# Designing a minibinder against discoidin domain-containing receptor 2

The target is the F5/8 type C domain of mouse discoidin domain-containing receptor 2: CRYPLGMSGGHIPDEDITASSQWSESTAAKYGRLDSEEGDGAWCPEIPVQPDDLKEFLQIDLRTLHFITLVGTQGRHAGGHGIEFAPMYKINYSRDGSRWISWRNRHGKQVLDGNSNPYDVFLKDLEPPIVARFVRLIPVTDHSMNVCMRVELYGC

The starting binder has 81 residues: PTQEQREKLQMLKEMIAESKTSIRLATELLNEKIRRGKVDKENAALLRREISEMKVLIAKMKIFLQELKQAKAENQRRMAQ

The target site combines nonpolar surface, including F67, P128, P129 and V131, with the arginines R95, R104 and R106. The binder meets it with two helices. Helix 1 runs past target R104, Y93 and R95, while helix 2 lies along target C1, C156, F67 and the prolines.

All structures and changes in binding described here come from computation, not from measurement.

## 1. N43F

Q: What does N43F do in the binder's loop?

A: Predicted affinity stays about the same, and the mutation is not kept. The asparagine hydrogen-bonds to target Y3, whereas the phenylalanine rests against target C156. Trading a polar contact for a nonpolar one appears to come out even.

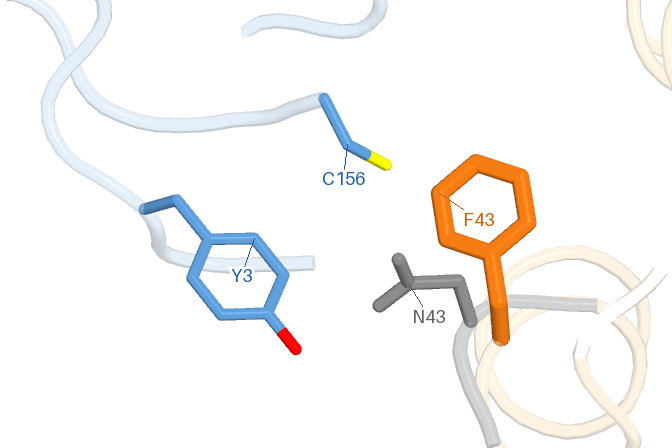
N43F is shown with the old side chain in gray, the new one in orange, and target Y3 and C156 in blue. Dashes in these pictures mark polar contacts in a single prediction; a bond that most other predictions lack is treated as absent in the text.

## 2. M61F

Q: How does M61F, on helix 2, fare?

A: It ranks slightly better and becomes the best design so far. The methionine only grazes target R106, but the phenylalanine lies against it, plausibly because an aromatic ring suits arginine's flat, charged end. Binder E53 also gains a salt bridge to R106.

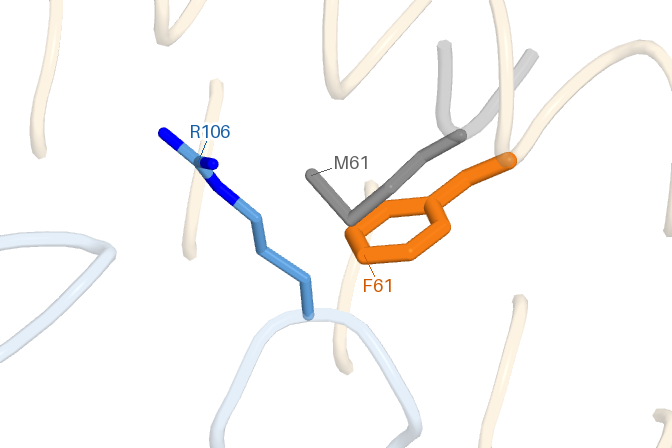
M61F is shown beside target R106.

## 3. E18D+S22A+E50M

Q: What follows from E18D+S22A+E50M?

A: Predicted binding is weaker, so the candidate is dropped. The shorter D18 loses the hydrogen bond to target Y93 and the salt bridge to target R95, and A22 cannot make serine's hydrogen bond to R95. Binder M50 gains contact with target C1, F67, T69 and P129, which apparently does not make up for the polar losses.

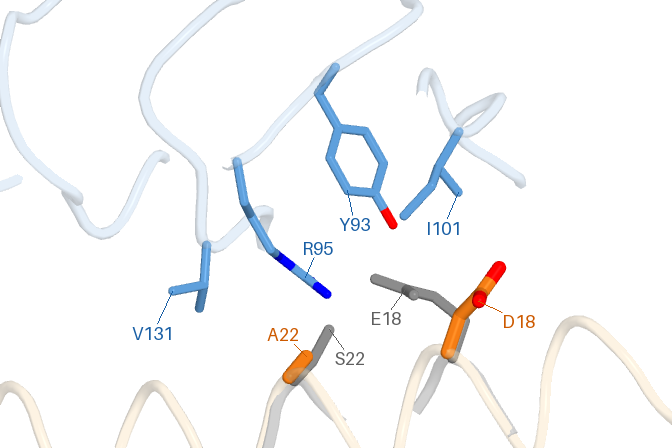
E18D+S22A is shown with target Y93, R95, I101 and V131.

## 4. E18D+S22A+L57E

Q: And what about E18D+S22A+L57E?

A: This combination is expected to reduce affinity and is set aside. Binder positions 18 and 22 again give up their polar bonds, while E57 touches target R106 as the leucine does. The shared losses cast suspicion on the helix 1 mutations, without separating them.

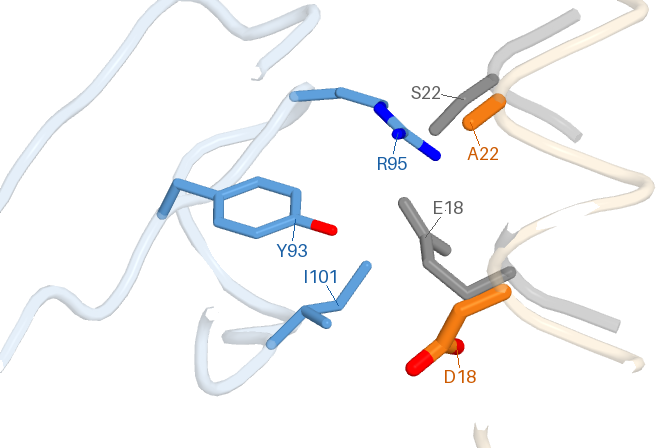
E18D+S22A is shown with target Y93, R95 and I101.

## 5. M15H+N43K+L57Y

Q: How does the design respond to M15H+N43K+L57Y?

A: It ranks far worse, and nothing is kept. Beforehand, binder M15 lies against target R104 and G108, N43 bonds to target Y3, and L57 touches target R106. The mutant cannot be placed reliably on the target, so its contacts cannot show which mutation is responsible.

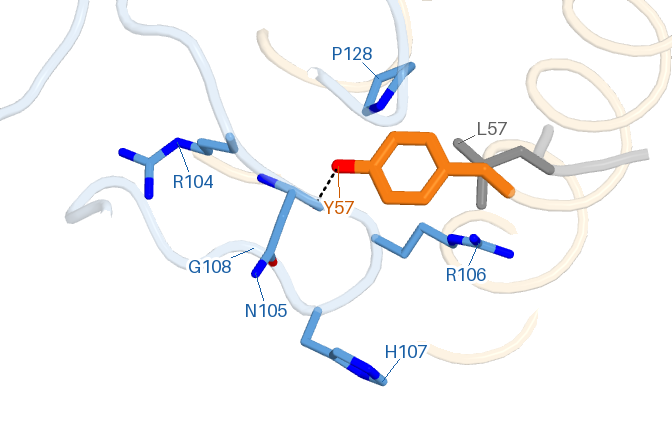
L57Y is shown with target R104 through G108, and P128.

## 6. S22A+V39T+L57E

Q: What is the effect of S22A+V39T+L57E?

A: Predicted affinity rises slightly, and all three mutations are carried forward. Binder E57 forms a salt bridge with target R106 as E53 loses its own. A22 gives up the hydrogen bond to target R95, and position 39 has no lasting target contact either way. Candidate 4 differs only in carrying E18D instead of V39T, which suggests that E18D is its main liability.

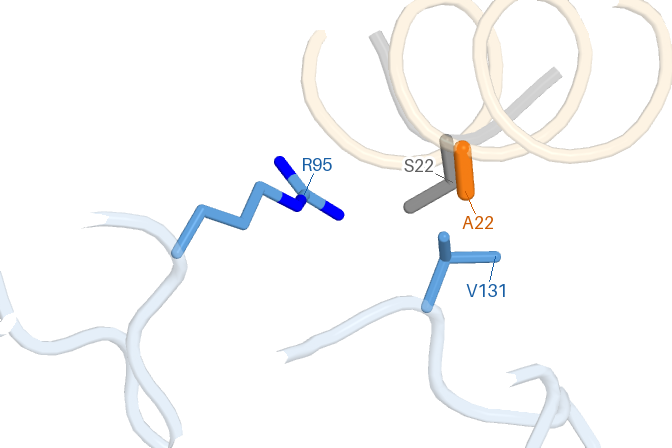
S22A is shown with target R95 and V131.

## 7. E18D+E50M

Q: Where does E18D+E50M rank?

A: It ranks worse than the best design so far and is discarded. Here D18 retains its bonds to target Y93 and R95, so their loss cannot be the explanation. Position 50 leaves target F67 for C1, T69 and P129, while binder L25 loses target V131 and N43 loses target Y3. The cost may lie in these changes elsewhere along the interface.

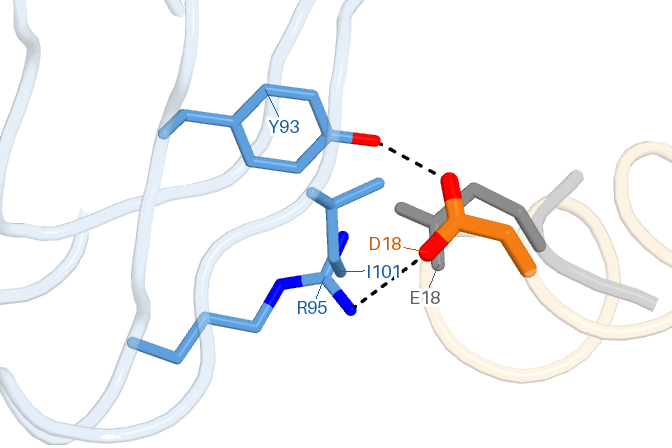
E18D is shown with target Y93, R95 and I101.

## 8. M54V

Q: What happens with M54V, on helix 2?

A: Predicted affinity falls sharply, so M54 stays. The methionine lies against target F67 and P129, and with valine no dependable bound arrangement emerges. Valine is shorter, branches near the backbone and is less suited to helices, so it probably cannot fill the same nonpolar space.

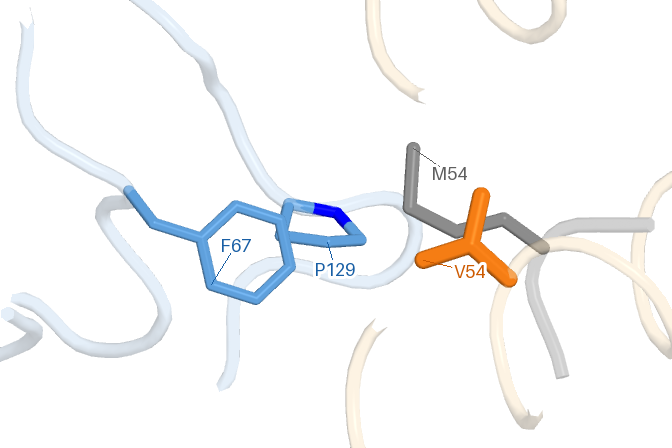
M54V is shown with target F67 and P129.

## 9. E18D+K33L+K41P

Q: What comes of E18D+K33L+K41P?

A: The predicted effect is strongly negative, and the candidate is dropped. Of the replaced binder residues, only E18 is firmly engaged: K33 skims target C156, and K41 has no consistent target partner. The mutant's position on the target is too uncertain to interpret. Shortening E18 or stiffening the loop with proline could each contribute.

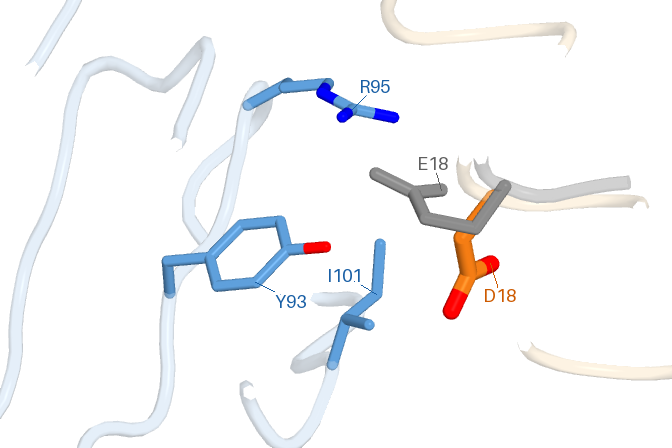
E18D is shown near target Y93, R95 and I101.

## 10. L25W

Q: What does the larger side chain of L25W do?

A: It is expected to reduce affinity, so leucine remains. Both side chains touch target R95, but tryptophan exchanges target V131 for L65. Binder E50 also loses target F67, although other residues gain contact there. The bulky ring may fit this spot less well and nudge its neighbors.

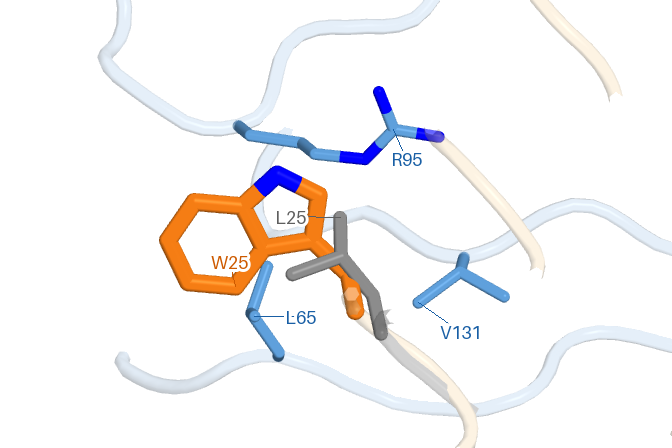
L25W is shown with target L65, R95 and V131.

## 11. E50K+A59P

Q: How does E50K+A59P change the prediction?

A: Predicted binding is stronger, and both mutations are kept. K50 preserves contact with target F67 and adds a salt bridge to target E127, although binder E57 loses its bridge to target R106. Position 59 has no steady contact before or after, but proline could bend helix 2. The new charge pair is a possible explanation, yet neither mutation can be credited separately.

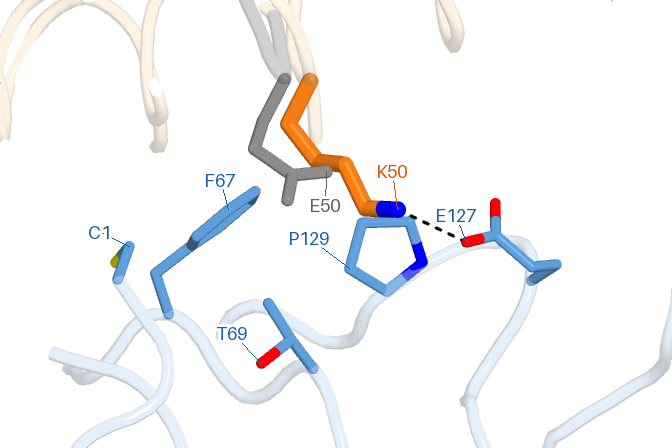
E50K is shown with target C1, F67, T69, E127 and P129.

## 12. K33L

Q: What does K33L do on its own?

A: It is expected to enhance affinity slightly and joins the best design so far. Leucine makes less contact with target C156 than lysine does, so the benefit may be indirect. Binder L29 gains target F67, L47 gains target C1, and E57 recovers its salt bridge to target R106.

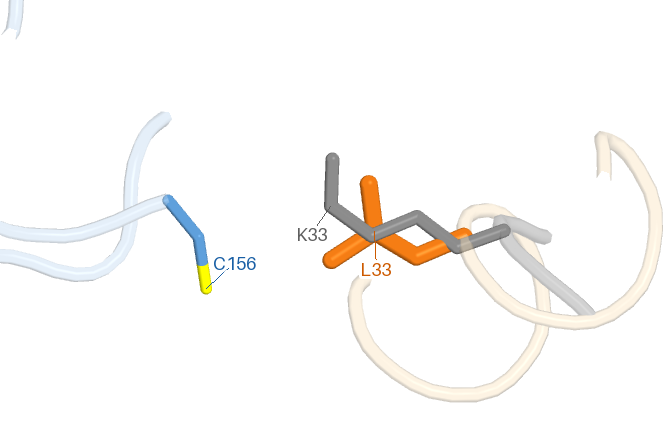
K33L is shown beside target C156.

## 13. E18D+K50M

Q: How does E18D+K50M compare?

A: Predicted binding is far weaker, and neither mutation is kept. D18 still touches target I101 but loses its bonds to Y93 and R95. Position 50 trades target F67 and the E127 salt bridge for target T69 and P129. Aspartate has the same charge as glutamate, so any cost at position 18 probably reflects its shorter reach.

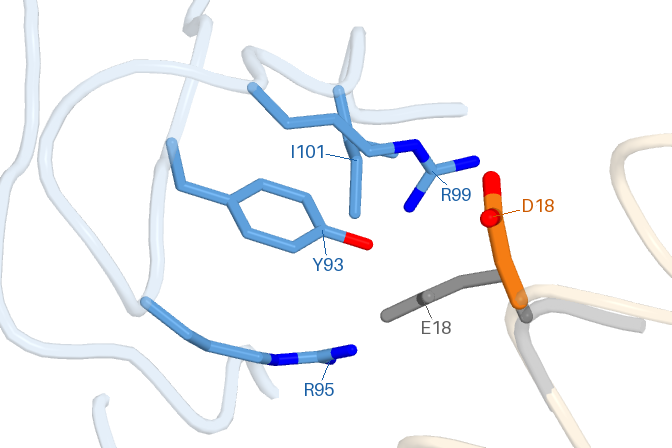
E18D is shown with target Y93, R95, R99 and I101.

## 14. K50E

Q: What if K50E restores the original glutamate?

A: Predicted affinity is essentially unchanged, and the mutation is not adopted. E50 keeps contact with target F67 but cannot pair with target E127. That salt bridge therefore seems to be worth little here, and A59P may account for more of candidate 11's gain than the contacts suggest.

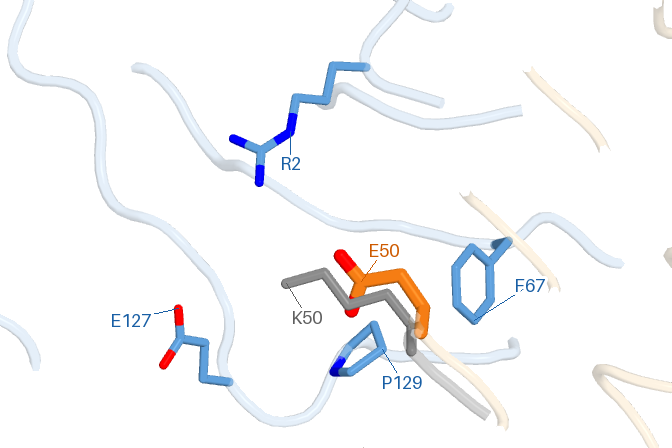
K50E is shown with target R2, F67, E127 and P129.

## 15. K50M+I63A

Q: What results from K50M+I63A?

A: The candidate ranks about the same and is not carried forward. M50 again exchanges target F67 and E127 for T69 and P129, while position 63 has no lasting target contact. Since K50M is tolerated here, E18D is the likelier cause of candidate 13's decline.

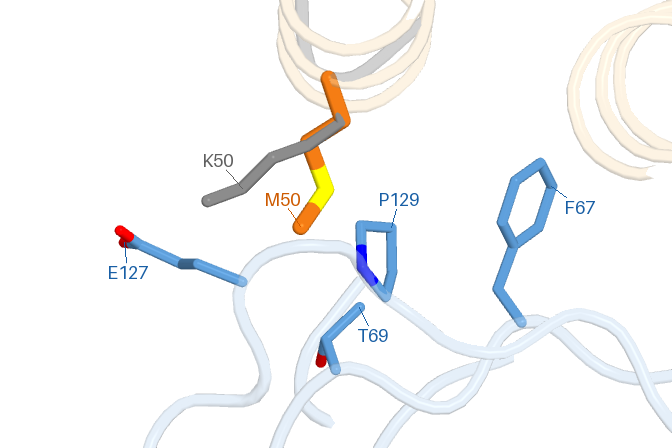
K50M is shown with target F67, T69, E127 and P129.

## 16. G37L+K50M

Q: How does G37L+K50M fare?

A: Predicted affinity rises greatly, and both mutations are kept. The binder shifts on the target, and position 50 leaves target F67 and E127 for Y3 and C156. Binder L25 and L29 gain target L65, while L46 takes over from N43 at target Y3.

Position 37 has no steady target contact with either residue. Replacing flexible glycine with leucine might firm up the end of helix 1 and favor the shift. The contrast with candidate 15 suggests a role for G37L, but that mutation is not tested alone.

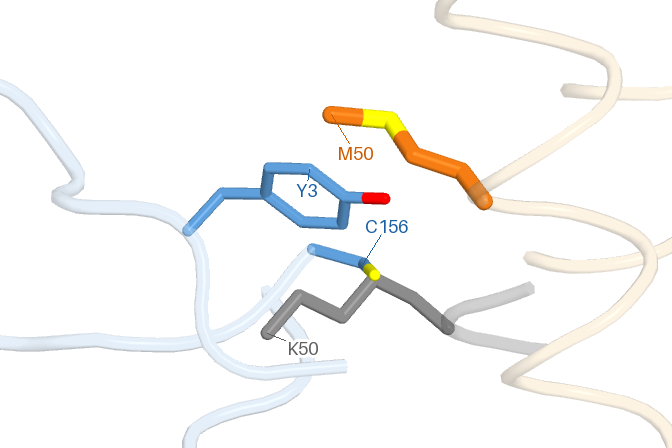
K50M is shown with target Y3 and C156, with the old binder superimposed on the new pose.

## What the target wants

Candidate 16 is the best design overall. It carries S22A+K33L+G37L+V39T+E50M+L57E+A59P+M61F, ranks far better than the start, and has a confidently predicted interface.

Its sequence is: PTQEQREKLQMLKEMIAESKTAIRLATELLNELIRRLKTDKENAALLRRMISEMKVEIPKFKIFLQELKQAKAENQRRMAQ

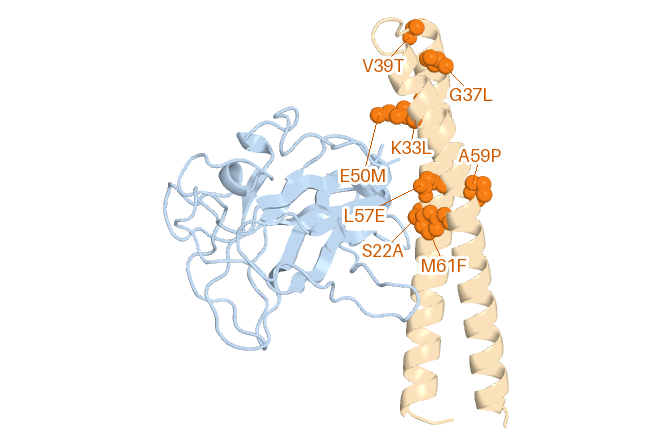
The final complex is shown with the target in pale blue, the binder in pale orange, and side chains that differ from the start as orange spheres.

On helix 1, the predictions favor glutamate at position 18, long enough to bond with target Y93 and R95, whereas serine's hydrogen bond at position 22 appears dispensable. Leucine suits position 25, against target L65, R95 and V131, and binder A26 and L29 cover target F67. Binder M11 and M15 rest against target R104 and G108, though neither is tested alone.

On helix 2, the predictions favor a long nonpolar side chain at position 54, against target F67, and modestly favor phenylalanine at 61, which ends up beside target P128 and P129. In the shifted arrangement, binder L46, M50 and E53 gather around target Y3, E57 lies against target F67, and binder F64 and E67 engage target R106. Methionine at 50 is part of a gain only alongside leucine at 37.

The predictions argue against valine at 54, tryptophan at 25 and the combination M15H+N43K+L57Y. They also disfavor aspartate at 18: although it never appears alone, every candidate carrying it ranks worse.